# Antibody variants against the UPF0235 protein EA379_00945

The target is the UPF0235 protein EA379_00945 from Planctomycetota, possibly a single domain of it. Its binding site spans loops and neighbouring helices, mixing small and hydrophobic residues with charged side chains.

Target sequence: MTTIIEPQPDGAILLRVKAVPGARRDAIAGPLGDRLKVRVSAPPEGGRANAAICAMVAAALGVRQRDVEVVSGRSAPEKSLRVRGAPADAAARLGV

Starting antibody Fv: VH: QVQLQESGPGLVKPSQTLSLTCTVSGDFETPPLWNWIRQPPGKGLEYIGYINKRGSTKYNPSLKSRVTISRDTSKNQFSLKLSSVTAADTAVYYCASLIQGYWGQGTLVTVSS VL: DVVMTQTPLSLPVTLGQPASISCKSSQSLLSRNGRTFLNWFQQRPGQSPKRLISLVSNRASGVPDRFSGSGSGTDFTLKISRVEAEDVGVYYCWQDLTASQTFGQGTKLEIK

Modelled complex:
């Protein structure tokens, strides 16, 4: 069973997202199955979407953008992010 | 763009329940934690607790037995109830999305017979 | 609970001079992977608080560069390099590492 947020052995978390295109504004929208739905104006396959998603997740968690990286799905709407240094209430901050 | 506004009675009698509502307008790029914070007159800020988009709550342990935070998604509102109040609960009460940096203007609640 | 202790509680300063405010936490605010969840808020008279600094030293948007934060572990400092009249107010440190988030007592900055 996969979950939206998975703790990693090194203390990081793995965050599973689904990037949805065509948004007027970038936003974290909430759970969608086993992923966190994120709306992006940039195409989900491109680097601008990845940067925007990392920025939004970092802002929600109170970490720096460089603490959030795409570790799979860089060219796909289904992406996994690795987050370093997330606070204890990370799930609550992401609306999970 | 985002605005938070507290509302509720400014005067509450001892032993009664203090009840406040925060009305939220505008859109957030990132999901807020909807917080309640209070400030007794002339004193510092005291954290009360939060509720998130899915209804998950956390409360200050010193207040936990008397605090309920709830939300009404149909009205874009979240609420604070604080039971069994005394004069020590007199304060300006703020609602806020602390991480995003938005605060209401605050509402004074006086607990007096 | 993480206790946040600020010093001084009252800070009179001459316009144009530097100011320094200390905050000490009862526990380390360092997360497992190296981020320190220490924030500073400013509350001007008659206004709601606003965040000045996150993650020890990151100024929020629109905050002048005369404000700087530093520190590590349990000991933190907010500095204002040259105090201006608009800086009058109460300054709070705040930790958000734990779900039971806590504020310091506040430091009232006044112009002499």
């Amino acid at each position: 069973m996969t979950t939206i947020i998975e703790p990693q052995p090194d203390g990081a978390i793995l965050l599973r997202v689904k990037a949805v295109p065509g948004a007027r504004r970038d936003a974290i929208a909430g759970p969608l199955g086993d992923r966190l739905k994120v709306r992006v104006s940039a195409p989900p396959e491109g680097g601008r979407a990845n940067a925007a998603i990392c920025a939004m997740v970092a802002a929600a968690l109170g970490v720096r953008q460089r603490d959030v990286e795409v570790v799979s799905g860089r060219s796909a709407p289904e992406k996994s992010l690795r987050v370093r240094g997330a606070p204890a209430d990370a799930a609550a901050r992401l609306g999970v | 763009q985002v605005q938070l506004q507290e509302s509720g009675p400014g005067l509450v009698k001892p032993s009664q329940t203090l009840s406040l509502t925060c009305t939220v307008s505008g859109d957030f790029e990132t999901p807020p934690l909807w917080n309640w914070i209070r400030q007794p007159p002339g004193k510092g800020l005291e954290y009360i607790g939060y509720i998130n988009k899915r209804g998950s709550t956390k409360y200050n342990p010193s207040l936990k037995s008397r605090v309920t935070i709830s939300r009404d998604t149909s009205k874009n509102q979240f609420s604070l109830k604080l039971s069994s109040v005394t004069a020590a609960d007199t304060a300006v009460y703020y609602c806020a999305s602390l991480i995003q940096g938005y605060w209401g203007q605050g509402t004074l609640v006086t607990v007096s017979s | 609970d993480v206790v946040m202790t600020q010093t001084p509680l009252s800070l009179p300063v001459t316009l144009g001079q530097p100011a320094s405010i200390s905050c000490k936490s009862s526990q380390s605010l360092l997360s497992r992977n190296g981020r320190t969840f220490l924030n500073w808020f400013q509350q001007r008279p008659g206004q709601s608080p606003k965040r000045l600094i996150s993650l020890v030293s990151n100024r929020a948007s629109g905050v002048p560069d005369r404000f700087s934060g530093s520190g590590s572990g349990t000991d933190f400092t907010l500095k204002i390099s040259r105090v201006e009249a608009e800086d009058v107010g109460v300054y709070y440190c705040w930790q958000d590492l734990t779900a039971s988030q806590t504020f310091g007592q506040g430091t009232k900055l006044e112009i002499k």

All structures and outcomes here are predicted by computation, not measured. Numbering is sequential along each chain, and antibody residues are labelled heavy or light. Each variant is made from, and compared with, the best design so far.

## 1. Light Asn33Gly

Light Asn33, in CDR-L1, only brushes target Asp10, Gly11, Ala12, Arg84 and Gly85. Replacing it with glycine is predicted to be beneficial, and the substitution is carried forward. Glycine adds no firm contact, so the gain may reflect less crowding or an easier loop turn.

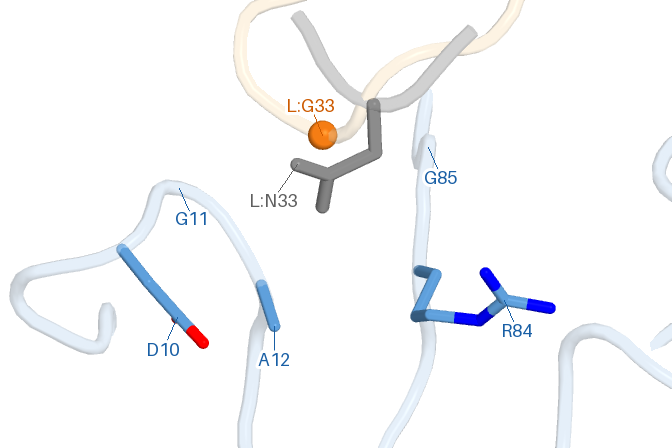
Light Asn33Gly near target Asp10, Gly11, Ala12, Arg84 and Gly85, with the old side chain gray, the new residue orange and the target blue. Only one of the repeated predictions is pictured each time, with dashes for its possible hydrogen bonds; the text follows the consensus of the predictions, so the two can differ.

## 2. Light Ser31Asn

Asparagine replaces light Ser31, a CDR-L1 residue resting on target Gly85. The change is predicted to be neutral and is not kept. Asparagine hydrogen-bonds to the backbone of target Gly85 and Ala86, but light Leu97 loses its backbone bond with target Ala88, perhaps cancelling the gain.

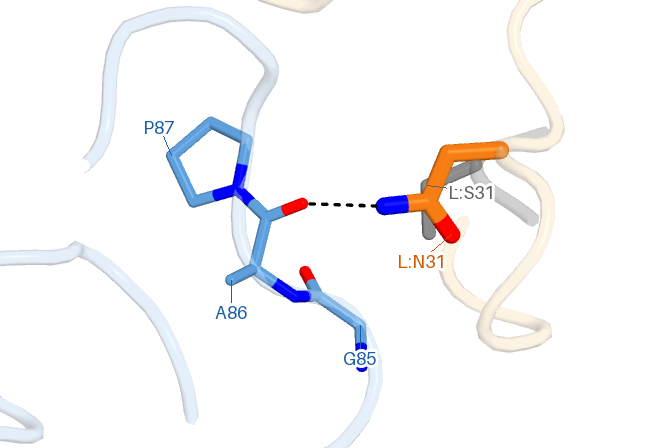
Light Ser31Asn beside target Gly85, Ala86 and Pro87.

## 3. Heavy Phe28Leu

Heavy Phe28, in CDR-H1, has no consistent target contact and becomes leucine. Predicted affinity is essentially unchanged, so phenylalanine stays. Leucine also fails to engage the target, which probably explains the tolerance despite some lost packing elsewhere.

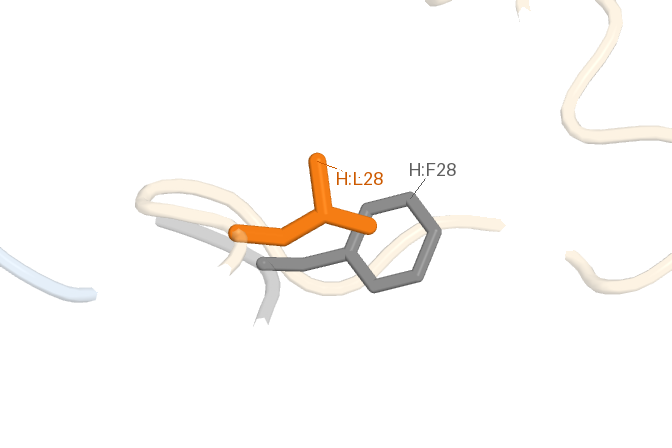
Heavy Phe28Leu, with no target residue near enough to show.

## 4. Heavy Glu29Phe and light Gly33Ile

Phenylalanine replaces heavy Glu29 (CDR-H1), which contacts target Met56, shares a backbone hydrogen bond with target Ile28 and lies near the like-charged target Asp26. Isoleucine replaces light Gly33, which skims target Gly11, Arg84 and Gly85. The modelled interface deteriorates sharply, and both are dropped. No reliable bound arrangement emerges. Added bulk may be hard to accommodate, but neither substitution can be singled out.

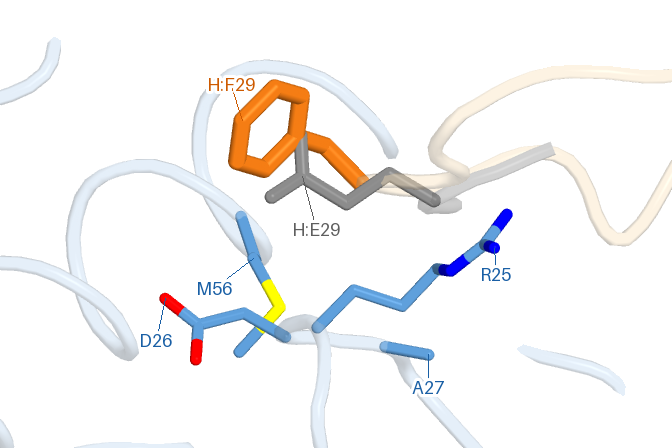
Heavy Glu29Phe with target Arg25, Asp26, Ala27 and Met56.

## 5. Heavy Pro31Ala

Heavy Pro31, in CDR-H1, lies against target Ile28 and Leu94. Alanine here is predicted to weaken binding and is not adopted. It makes no lasting contact, and heavy Glu29 loses its hold too, while heavy Pro32 and Lys53 gain contacts. Proline may support the loop's placement in this design.

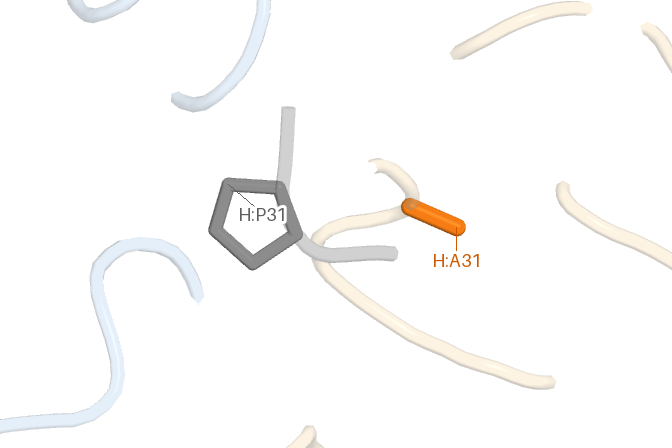
Heavy Pro31Ala, with the old antibody overlaid on the new pose and no target residue within drawing range.

## 6. Heavy Leu33Phe and heavy Arg54Lys

Heavy Leu33 (CDR-H1), against target Ala92 and Arg93, becomes phenylalanine. Heavy Arg54 (CDR-H2), against target Pro31 and Gly95, becomes lysine. The pair is predicted to be strongly deleterious and is discarded. The antibody cannot be placed with confidence, leaving no contacts to explain the result.

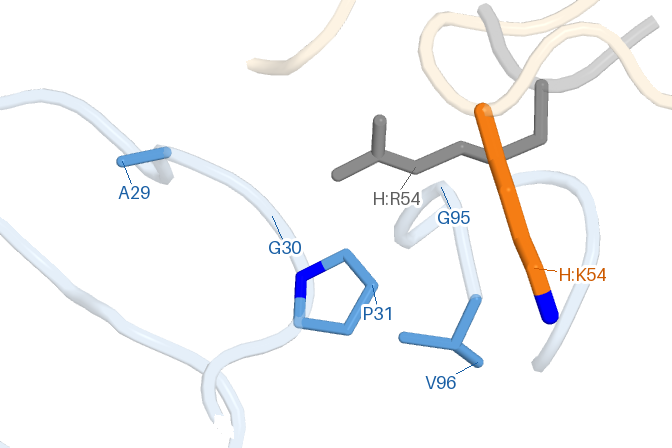
Heavy Arg54Lys near target Pro31, Gly95 and Val96.

## 7. Heavy Tyr50Phe and light Phe37Val

Phenylalanine replaces heavy Tyr50 (CDR-H2), which hydrogen-bonds to target Asp89 and touches target Ala92. Valine replaces light Phe37 (CDR-L1), which covers target Val63, Gly85, Ala86 and Pro87. Predicted affinity is much lower, and neither is retained. The bound geometry is uncertain, and losing the tyrosine hydroxyl, the light-chain ring or both could be responsible.

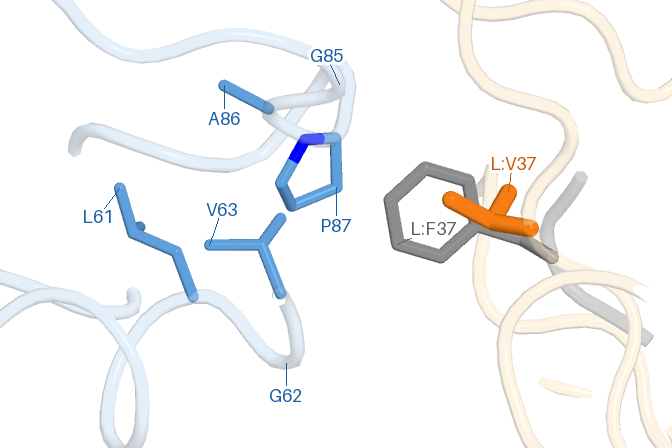
Light Phe37Val facing target Val63, Gly85, Ala86 and Pro87.

## 8. Heavy Ile99Trp

Heavy Ile99, in CDR-H3, leans on target Arg93. Tryptophan is predicted to diminish binding, so isoleucine remains. The new side chain hydrogen-bonds to the backbone of target Ala59 and contacts target Ala60 and Gly62, but heavy Asn52 and light Arg35 lose packing. The large, rigid ring may shift the wider interface.

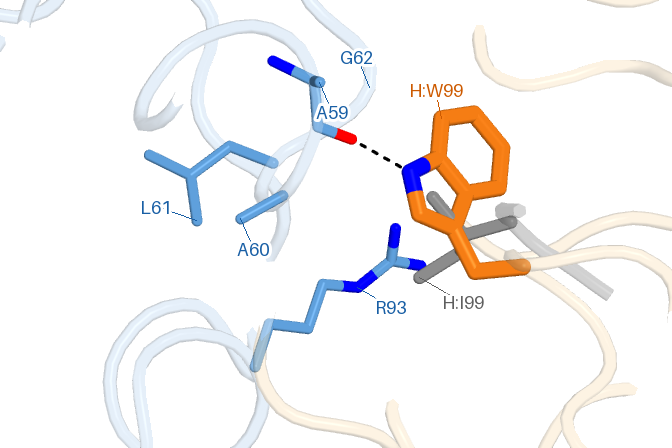
Heavy Ile99Trp among target Ala59, Ala60, Gly62 and Arg93.

## 9. Light Arg35Asn

Light Arg35, in CDR-L1, forms a salt bridge with target Asp67, touches target Gly85 and sits near target Arg66 and Arg84. With asparagine, the modelled interface improves greatly, and the substitution is carried forward. Asparagine hydrogen-bonds to target Asp67 and the backbone of target Arg84 and Gly85. The neutral amide probably relieves repulsion from the arginines while still satisfying polar partners.

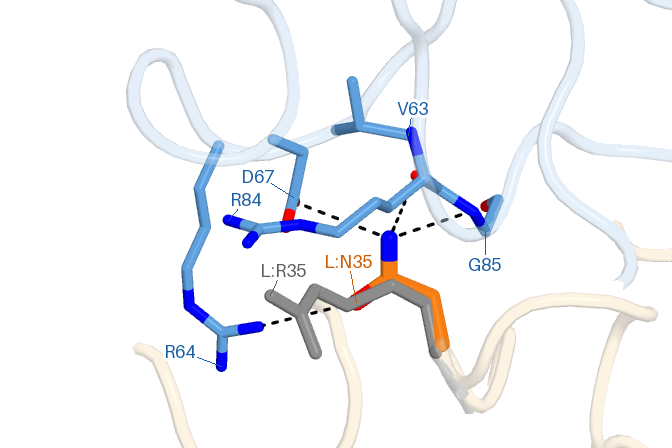
Light Arg35Asn with target Arg64, Asp67, Arg84 and Gly85.

## 10. Heavy Pro32Met and light Leu55Glu

Heavy Pro32 (CDR-H1), touching target Ala60 and Arg93, becomes methionine. Light Leu55 (CDR-L2), touching target Val63 and Arg64, becomes glutamate. Together they are predicted to weaken binding markedly and are set aside. Methionine extends its reach to target Ile28 and Leu94, while glutamate forms a salt bridge with target Arg64 but approaches target Asp67. That repulsion, lost leucine packing or lost proline rigidity may outweigh the added contacts.

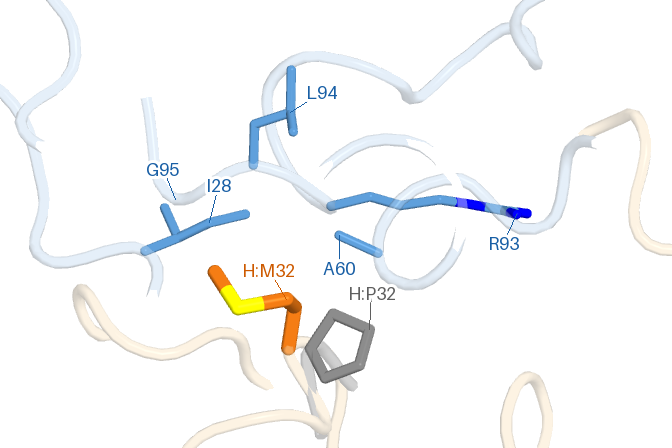
Heavy Pro32Met amid target Ile28, Ala60, Arg93 and Leu94.

## 11. Heavy Pro32Ile

Heavy Pro32, still against target Ala60 and Arg93, changes alone to isoleucine. Predicted affinity is lower, and proline stays. Isoleucine merely grazes target Arg93, and heavy Tyr50 loses its hydrogen bond to target Asp89. Proline's shape seems to matter more than hydrophobicity alone.

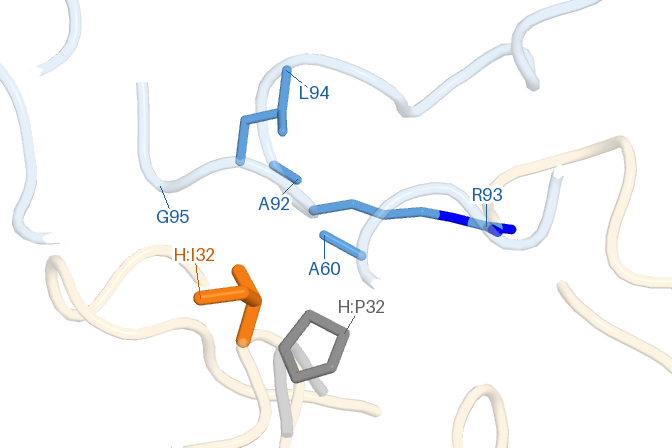
Heavy Pro32Ile near target Ala60, Ala92 and Arg93.

## 12. Light Asn58Asp and light Gln101Lys

Aspartate replaces light Asn58 (CDR-L2), which just reaches target Arg64. Lysine replaces light Gln101 (CDR-L3), in marginal contact with target Asp89 and Arg93. The pair is predicted to strengthen binding, and both are carried forward. Aspartate forms a salt bridge with target Arg64, as does lysine with target Asp89. Charge pairing plausibly outweighs lysine's closeness to target Arg93 and the contacts lost elsewhere, although the individual contributions are unresolved.

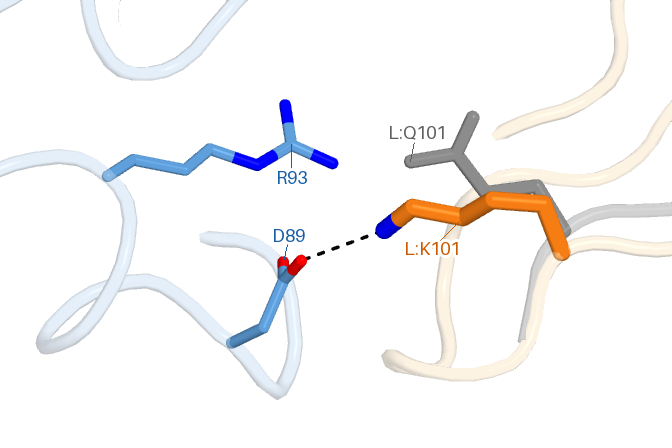
Light Gln101Lys beside target Asp89 and Arg93.

## 13. Light Phe37Val

Light Phe37, spanning target Val63, Gly85, Ala86 and Pro87, now becomes valine on its own. This is predicted to be deleterious and is not kept. Valine makes no stable contact, and light Asn35 and Asp96 lose hydrogen bonds to the target. It is probably too short to cover this patch.

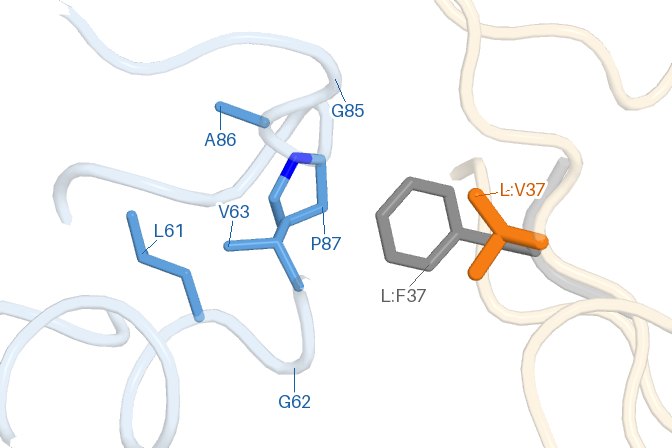
Light Phe37Val opposite target Val63, Gly85, Ala86 and Pro87.

## 14. Light Arg32Tyr and light Asp96Tyr

Tyrosines replace light Arg32 (CDR-L1), which rests on target Gly11, and light Asp96 (CDR-L3), which holds target Arg93 through a salt bridge and a backbone hydrogen bond. The modelled interface deteriorates, and both are dropped. That packing and backbone bond survive, but the salt bridge disappears. Its loss is a likely cause, though not an isolated one.

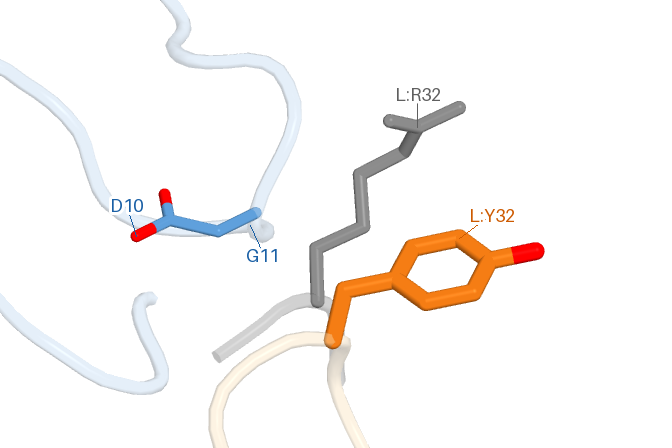
Light Arg32Tyr next to target Asp10 and Gly11.

## 15. Heavy Ile99Val

Heavy Ile99, against target Arg93, is shortened to valine. The predicted effect is neutral, and isoleucine is retained. Valine only skims target Ala59, Ala60, Gly62 and Arg93, suggesting that close packing here contributes little.

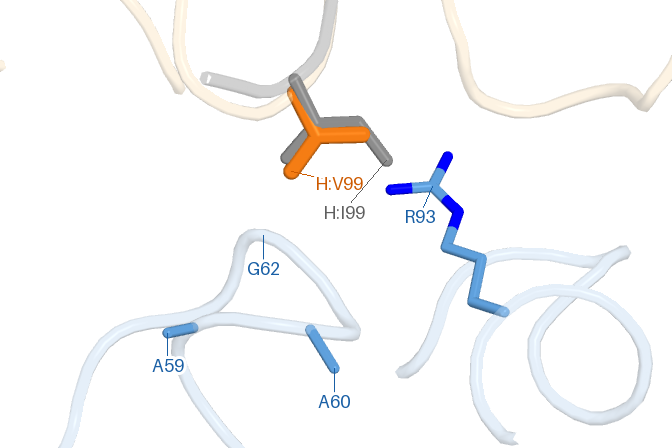
Heavy Ile99Val with target Ala59, Ala60, Gly62 and Arg93.

## 16. Heavy Ile99Arg and light Asp58Phe

Arginine replaces heavy Ile99 beside target Arg93, and phenylalanine replaces light Asp58, the salt-bridge partner of target Arg64. Predicted affinity holds about level, and neither is adopted. Arginine contacts target Gly62 near the like-charged target Arg93, while phenylalanine lies against target Arg64. New packing may offset the poorer charge pairing.

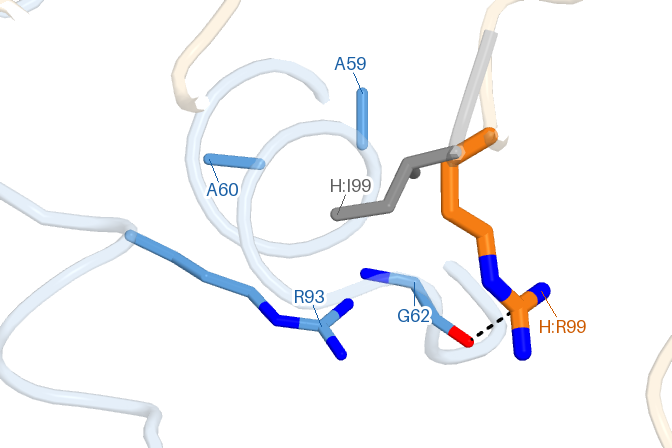
Heavy Ile99Arg near target Ala59, Ala60, Gly62 and Arg93.

## 17. Heavy Pro31Val and light Arg32Ser

Heavy Pro31, by now without a persistent target contact, becomes valine, and light Arg32, on target Gly11, becomes serine. The combination is predicted to be neutral and is not carried forward. Valine remains disengaged, and serine preserves the contact with target Gly11. Heavy Pro31 may matter less once it no longer rests on the target.

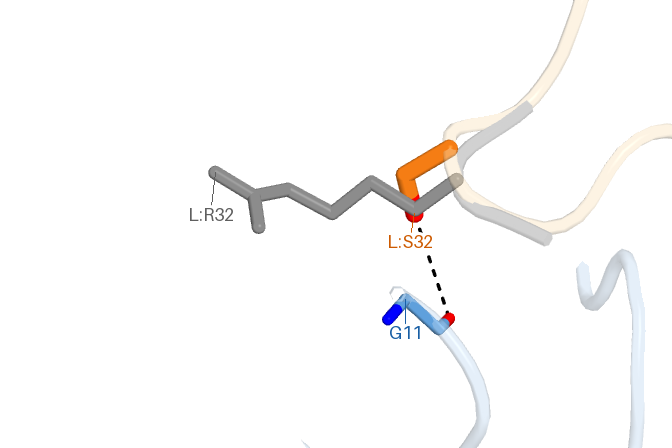
Light Arg32Ser beside target Gly11.

## The final design and what the target favors

Variant 12 is the best overall, with a confidently modelled interface and much higher predicted affinity than the start. It carries light Asn33Gly, Arg35Asn, Asn58Asp and Gln101Lys.

Final sequence: VH: QVQLQESGPGLVKPSQTLSLTCTVSGDFETPPLWNWIRQPPGKGLEYIGYINKRGSTKYNPSLKSRVTISRDTSKNQFSLKLSSVTAADTAVYYCASLIQGYWGQGTLVTVSS VL: DVVMTQTPLSLPVTLGQPASISCKSSQSLLSRGGNTFLNWFQQRPGQSPKRLISLVSDRASGVPDRFSGSGSGTDFTLKISRVEAEDVGVYYCWQDLTASKTFGQGTKLEIK

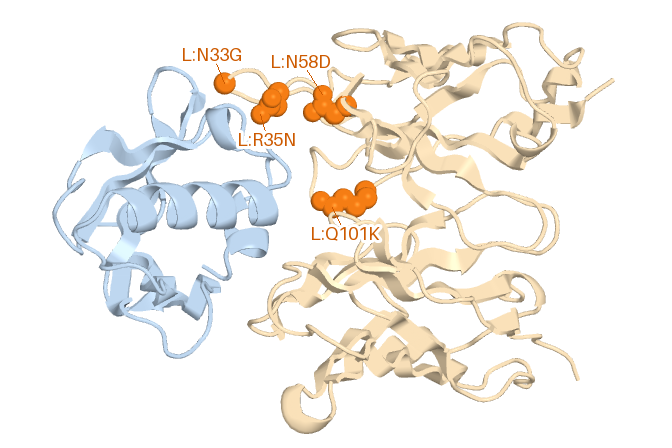
The final complex, with the target pale blue, the antibody pale orange and side chains that differ from the start as orange spheres.

The predictions most clearly favor a neutral hydrogen-bonding residue at light 35, where target Asp67 is flanked by arginines. Nearby, they favor glycine at light 33 and an aromatic ring at light 37, covering target Val63 and Gly85 to Pro87. Proline is preferred at heavy 32, against target Ala60 and Arg93.

Paired substitutions give more tentative support for complementary charges: light Asp96 for target Arg93, light Lys101 for target Asp89, and light Asp58 for target Arg64, although phenylalanine is tolerated at light 58 in one pairing. Similarly indirect evidence favors keeping the packing residues heavy Leu33, Tyr50 and Arg54 and light Leu55.

The predictions disfavor arginine at light 35, a short side chain at light 37 and tryptophan at the otherwise tolerant heavy 99. They also argue against replacing CDR-H1 prolines that rest on the target, and they do not reward new contacts that unsettle the rest of the interface.